Student: The target is a DUF4440 domain-containing protein from Alphaproteobacteria, possibly just one domain of it: MVSRRDALLGAGFALAAAGPAMGRGVGAPPVKPEHAKFAAEIAAAQGRLDAFMTAFNARDLPAFEATFNFPHVRFASGTVTIINPGYHKPEMFGSGALTEWDHSAWERREVIHAGADKVHIDTRFSRYRKDGSVIGGFDSIYIVTRQDGRWGIQGRSSFAP

The starting design is a 63-residue minibinder: QEMSAEELARQRRQVDRSLNLLLDMLAQSGGGAERDSILEQIEDMIDASPQFADEIRRRLREQ

The predicted pose of the binder on its target:
Amino acid sequence: MVSRRDALLGAGFALAAAGPAMGRGVGAPPVKPEHAKFAAEIAAAQGRLDAFMTAFNARDLPAFEATFNFPHVRFASGTVTIINPGYHKPEMFGSGALTEWDHSAWERREVIHAGADKVHIDTRFSRYRKDGSVIGGFDSIYIVTRQDGRWGIQGRSSFAP
Amino acid sequence: QEMSAEELARQRRQVDRSLNLLLDMLAQSGGGAERDSILEQIEDMIDASPQFADEIRRRLREQ
């Protein structure tokens, strides 16, 4: 833990903490001055995106779903999907849009809006094949909320199939 | 593995929010494939939340 422990007092520490992005891509960027009032909320929301990517890449569906607040809404591929606990099944890996998928990585994670109980993050991630070639890059908006004292990803509008 | 009573209560509230939505959707469904899809989601939730499975089943029976 390089923490000097947390020292997440400034945007620089948040960026430093995100340095080792092997397998997950870029980390949380520094908090912009206009969002400084909600720096702690932003750090919590960005931590959910870290956990989301780590769990999905590990194919650990319980850990993946633990990053969500439910019910979760995903808009993608012309469809609105309401996701509840147990929605994700192991059979999804290696099929459909994930047929050639090996891992994903964040390319962009910029906060658009932040408040006491909700953070909107402009994201992009790439999907990679096992040989490291890119399947595609996909923009999304992630909506992270605090419910009952717990931050979780409550919704996404995604260009990823 | 073992979670605190506080964490268990938080997880119960998350499950309750999803179950309330699914039961409302079930009550509004016209039957057929839509109803079957909603029931499948409730079964998925039971399988993913074994610690709450009996409560979920009870609430479903009360519908």

Where do they meet?

Tutor: The structures and binding effects discussed here are computed, not measured. The site comprises target strand residues I82, Q147 and R150, and loop residues F68 to P71, N84 to G86, K89 and D148. On binder helix 1, R13 and R17 form salt bridges with D148, Q14 hydrogen-bonds to N69 and the F70 backbone, S18 and L22 meet N84, and L21 rests against P71 and I82. From helix 2, Q41 reaches N84, D44 pairs with K89, and M45 lies against P85.

Student: Binder D16, on helix 1, has no lasting target contact. What does D16->N do?

Tutor: It is predicted to improve binding, and becomes the baseline. N16 makes no steady contact either, so the interface does not explain the gain from removing this negative charge.

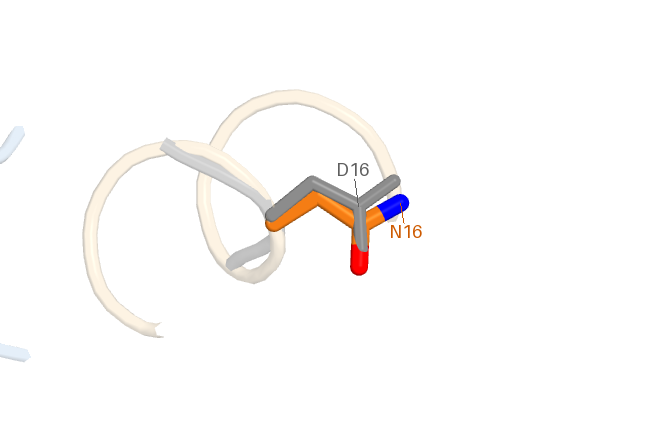
D16->N, with the old side chain gray and the new orange; target residues, blue in other close-ups, are too distant to appear. These views use one predicted model apiece and draw its polar contacts as dashes; some don't hold up in repeat predictions, and the text doesn't count them.

Student: Binder Q14 hydrogen-bonds to the backbone of target F70. What about Q14->N?

Tutor: That design ranks lower. N14 keeps the bond and also presses against F70. Asparagine has the same amide on a side chain one carbon shorter, so reach may matter here.

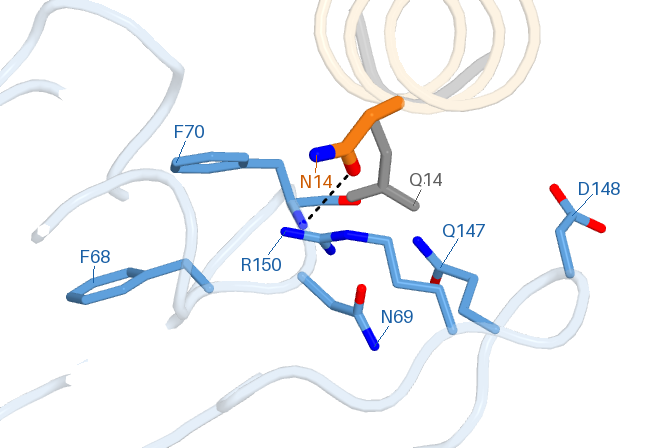
Q14->N beside target F68, N69, F70, Q147, D148 and R150.

Student: And S18->Q + L22->I + D44->N? Binder S18 and L22 contact target N84, while D44 touches G86 and pairs with K89.

Tutor: The design is far less likely to bind, by the model, and has no reliable placement on the target. Crowding near N84 or losing the charge that attracts K89 could be responsible, but the effects cannot be separated.

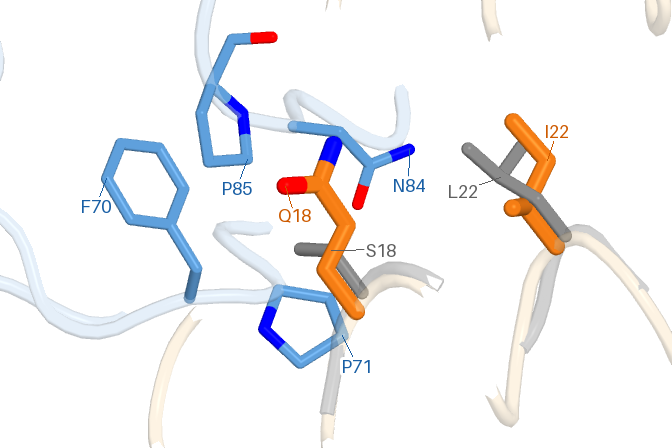
S18->Q and L22->I, laid onto the baseline pose, near target F70, P71, N84 and P85.

Student: Binder L22 leans on target N84, A48 on helix 2 grazes P85 and G86, and loop residue S49 grazes P85. How does L22->T + A48->V + S49->E fare?

Tutor: It is predicted to impair binding. Yet T22 hydrogen-bonds to N84, V48 settles against P85 and G86, and E49 still brushes P85. Binder R10 also gains a bond to the D148 backbone, and M45 meets N84. These contacts do not explain the decline; adding contacts need not improve a design.

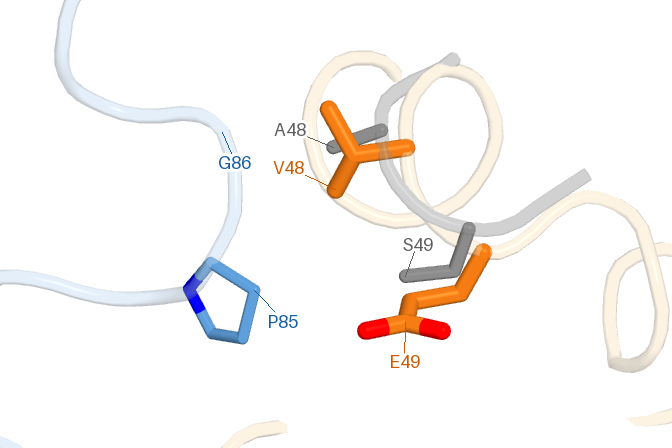
A48->V and S49->E beside target P85 and G86.

Student: What about S49->T alone, at that light contact with target P85?

Tutor: This ranks higher and becomes the baseline. T49 still only skims P85, while binder E7 gains a salt bridge with target R150. That bridge is far from the substitution, so any connection is uncertain.

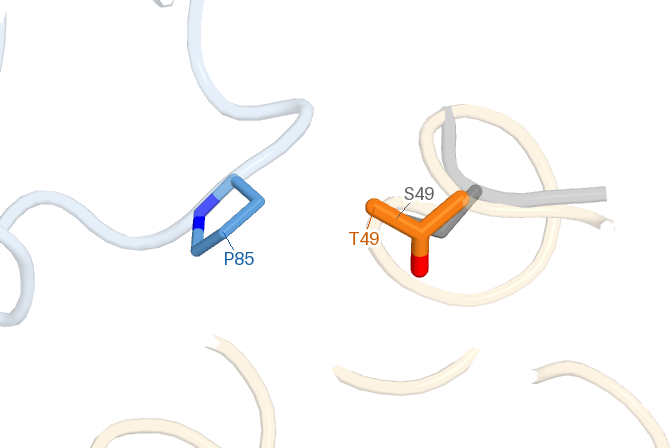
S49->T beside target P85.

Student: Binder E7 now pairs with target R150. Binder R10 touches D148 and R150, putting like charges close together, and T49 skims P85. What comes of E7->D + R10->W + T49->N?

Tutor: Predicted binding is about the same, so the baseline stays. D7 keeps the bridge, W10 lies against R150, and N49 brushes P85. Binder S18 gains contact with P85, while Q14 trades its bonds to D148 and the F70 backbone for one to the F68 backbone. Relief of repulsion may be offset by that rearrangement.

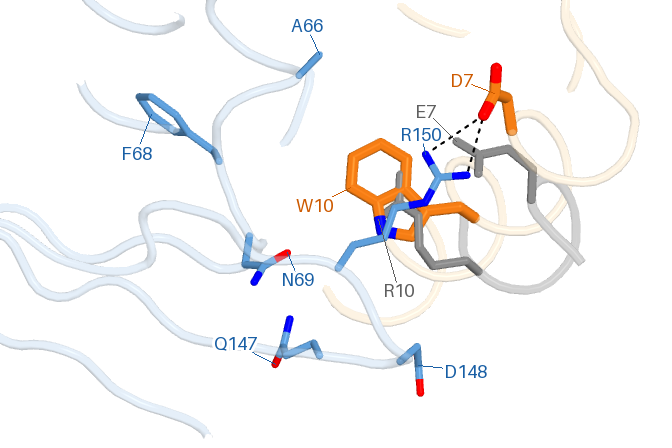
R10->W and E7->D near target A66, F68, N69, Q147, D148 and R150.

Student: Binder S18 sits against target N84 and hydrogen-bonds to it. What happens with S18->P?

Tutor: The design ranks far lower. P18 touches F70 and N84 but loses the hydrogen bond. Binder L22 leaves N84, Q14 switches from D148 to Q147, and R10 bonds to the D148 backbone. Proline lacks both serine's hydroxyl and the backbone NH that a helix uses, so it probably distorts helix 1 as well.

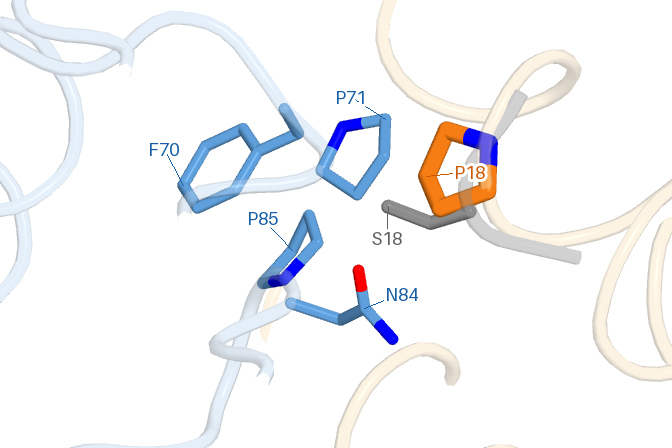
S18->P among target F70, P71, N84 and P85.

Student: In the baseline, binder Q14 bonds to target D148 and the F70 backbone. How about Q14->G?

Tutor: By the model, it is much less likely to bind. G14 scarcely reaches F70, and the bridge from binder E7 to R150 disappears. Glycine removes the bonding side chain and may also loosen the helix.

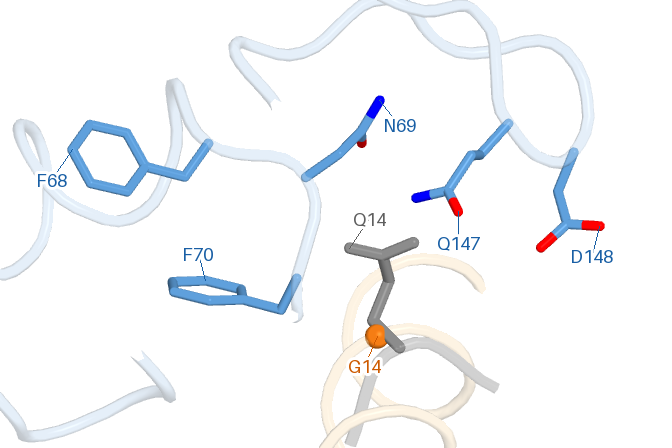
Q14->G near target F68, N69, F70, Q147 and D148.

Student: And Q14->K, replacing those same bonds with a positive side chain near target D148?

Tutor: It is predicted to impair binding severely, and no dependable arrangement of the complex emerges. Lysine can donate hydrogen bonds but cannot accept them as glutamine does, so a nearby opposite charge is apparently not enough.

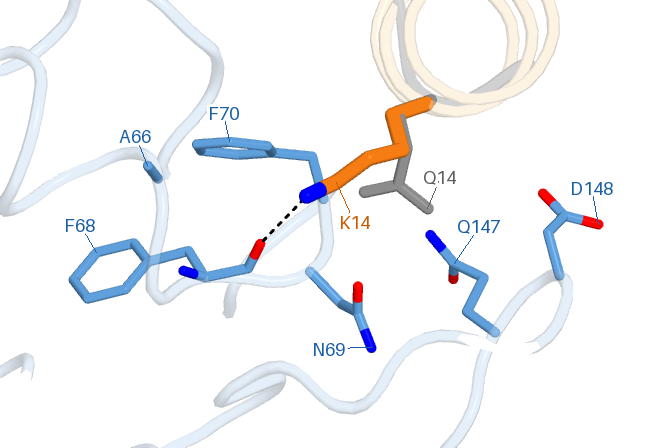
Q14->K near target A66, F68, N69, F70, Q147 and D148.

Student: What of Q14->Y + R17->K + M45->N? Besides Q14's bonds, that involves binder R17, which touches target Q147 and pairs with D148, and M45, which rests on P85.

Tutor: This ranks far lower, with no trustworthy pose. Losing Q14 fits the earlier results, but lysine also lacks arginine's broad bonding group, and asparagine offers P85 less nonpolar surface. Any of these could contribute.

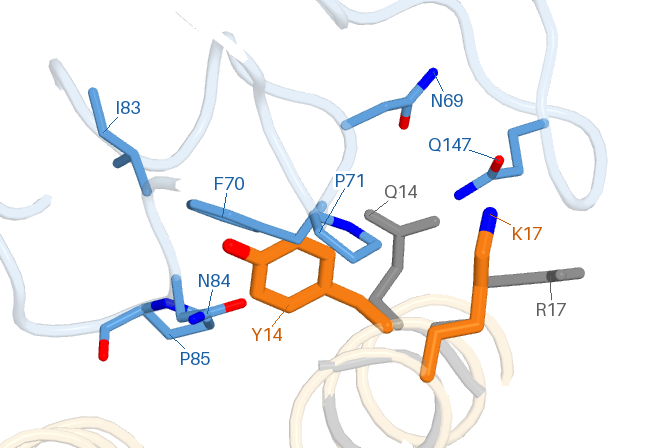
Q14->Y and R17->K, laid onto the baseline pose, near target N69, F70, P71, I83, N84, P85 and Q147.

Student: Binder N20, on helix 1, makes no steady target contact. What does N20->D do?

Tutor: The ranking hardly moves, and the baseline stays. D20 also stays clear of the target. The bridge from binder E7 to R150 is lost, which suggests it is dispensable.

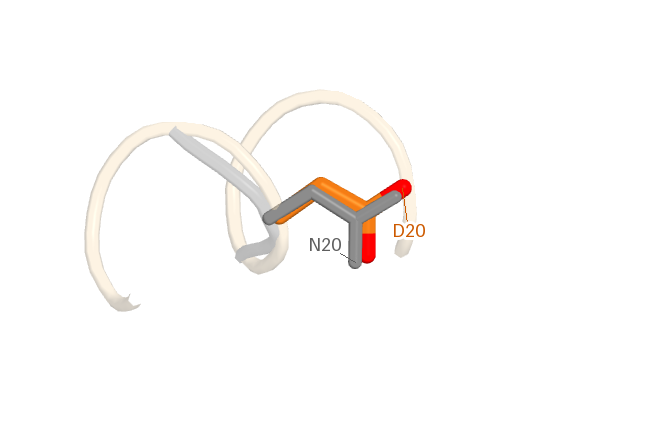
N20->D, with no target residue close enough to draw.

Student: Binder R10 still touches target D148 and the like-charged R150. What about R10->I?

Tutor: The design is more likely to bind, by the model, and becomes the baseline. I10 rests against R150, and binder Q14 gains a bond to Q147, although the E7 bridge goes. Isoleucine plausibly keeps the contact without the repulsion. Tryptophan removed that charge too without a net gain, but it is bulkier and came with other substitutions.

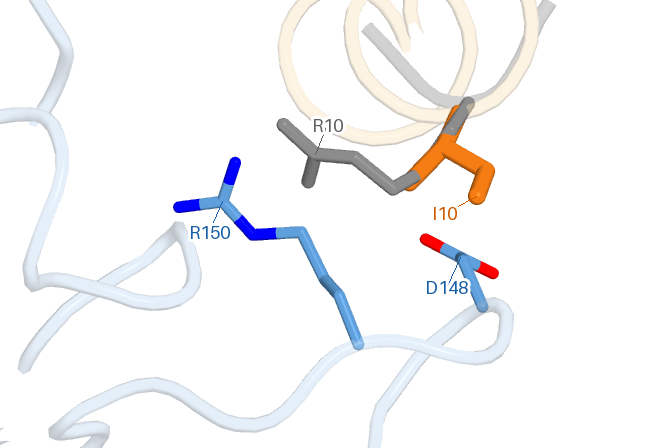
R10->I beside target D148 and R150.

Student: And D24->S, at another helix 1 position without a lasting target contact?

Tutor: Predicted binding is essentially unchanged, so it is not kept. S24 makes no steady contact either. Unlike at position 16, removing an aspartate brings no benefit, so reducing negative charge is no general rule.

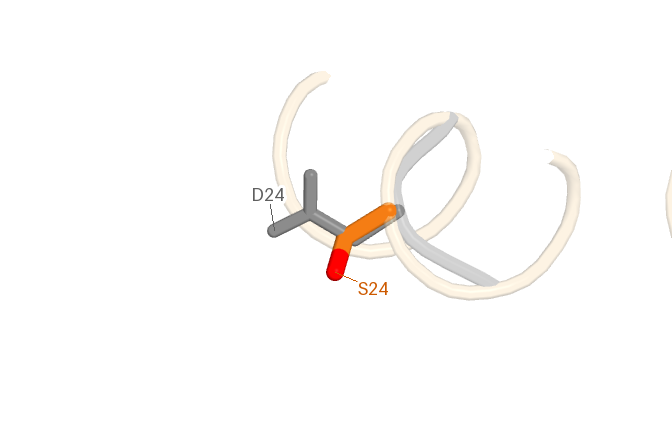
D24->S, with no target residue near enough to show.

Student: Binder L21 lies against target P71 and I82, L22 against N84, and M45 against P85. How does L21->M + L22->M + M45->Q do?

Tutor: It is predicted to impair binding greatly, and the model cannot place the binder with confidence. Flexible methionines may fit less snugly than branched leucines, and glutamine makes the P85 contact polar. No single substitution can be blamed.

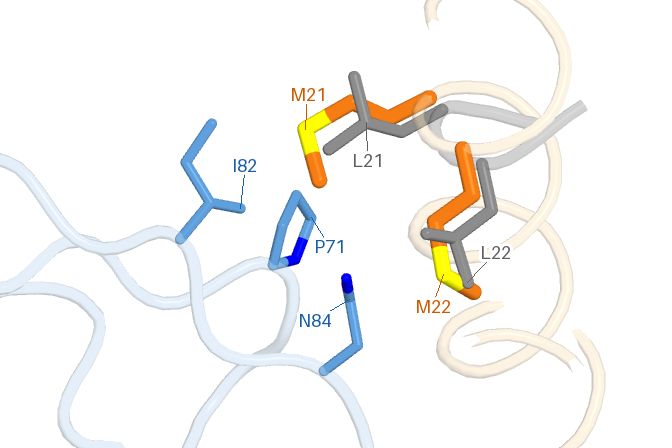
L21->M and L22->M near target P71, I82 and N84.

Student: Binder Q14 now bonds to target N69, Q147, D148 and the backbones of F70 and Q147. What happens with Q14->L?

Tutor: That ranks far lower, leaving no convincing pose. Leucine is roughly glutamine's size, but its side chain cannot hydrogen-bond, so it would probably leave these polar groups without a partner.

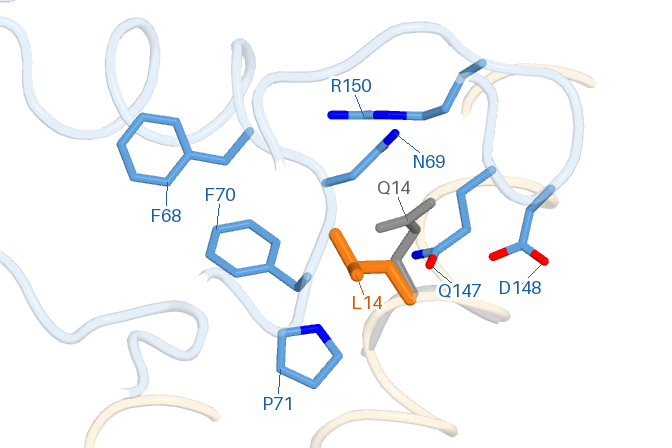
Q14->L, laid onto the baseline pose, near target F68, N69, F70, P71, Q147, D148 and R150.

Student: Binder A5 and M25 on helix 1, and Q51 in a loop, have no steady target contacts. What about A5->P + M25->Q + Q51->E?

Tutor: Together they are predicted to improve binding, and are carried forward. Q25 lightly touches target I82, while P5 and E51 make no steady contact. Proline is generally easier to accommodate near a helix's start than in its middle, but the contacts neither explain the gain nor show which substitution supplies it.

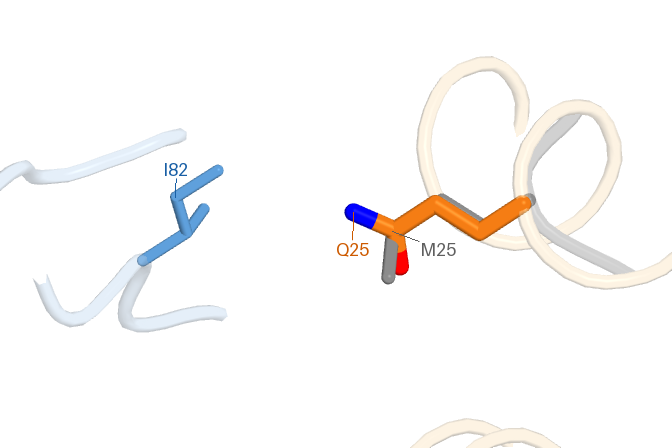
M25->Q beside target I82.

Student: Which design is best overall?

Tutor: That last one, which ranks far higher than the start and has a confidently predicted interface. It carries A5->P + R10->I + D16->N + M25->Q + S49->T + Q51->E.

Its sequence is: QEMSPEELAIQRRQVNRSLNLLLDQLAQSGGGAERDSILEQIEDMIDATPEFADEIRRRLREQ

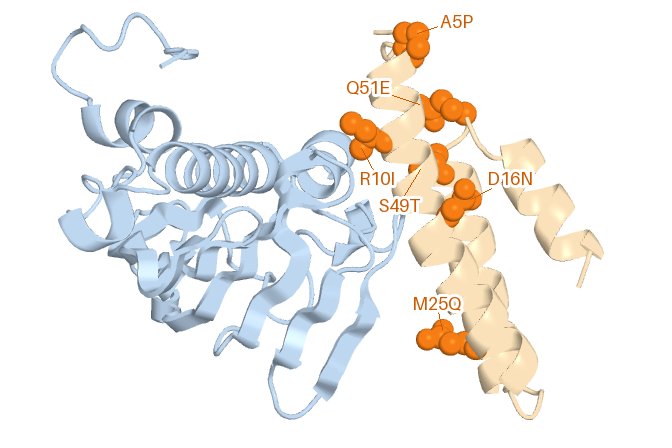
The final complex, with the target pale blue, the binder pale orange and side chains that differ from the start as orange spheres.

Student: So what does this target want from a binder?

Tutor: The predictions favor glutamine at binder position 14, its amide reaching target N69 and the backbones of F70 and Q147. Shorter, absent, positive and nonpolar side chains all rank lower there. They also favor the small, polar S18 against N84, and the uncharged I10 against R150.

The best design retains R13 and R17 at target D148, and D44 opposite K89. Its nonpolar contacts include L21 on P71 and I82, L22 on N84, and M45 on P85. Support for these is less direct, since R13 is never varied and the others change only in groups.

The predictions argue against replacing Q14, putting proline at 18, keeping a positive residue at 10 beside R150, or changing several central contacts at once. They favor preserving that core and varying its surroundings, where gains appear even when contacts cannot explain them.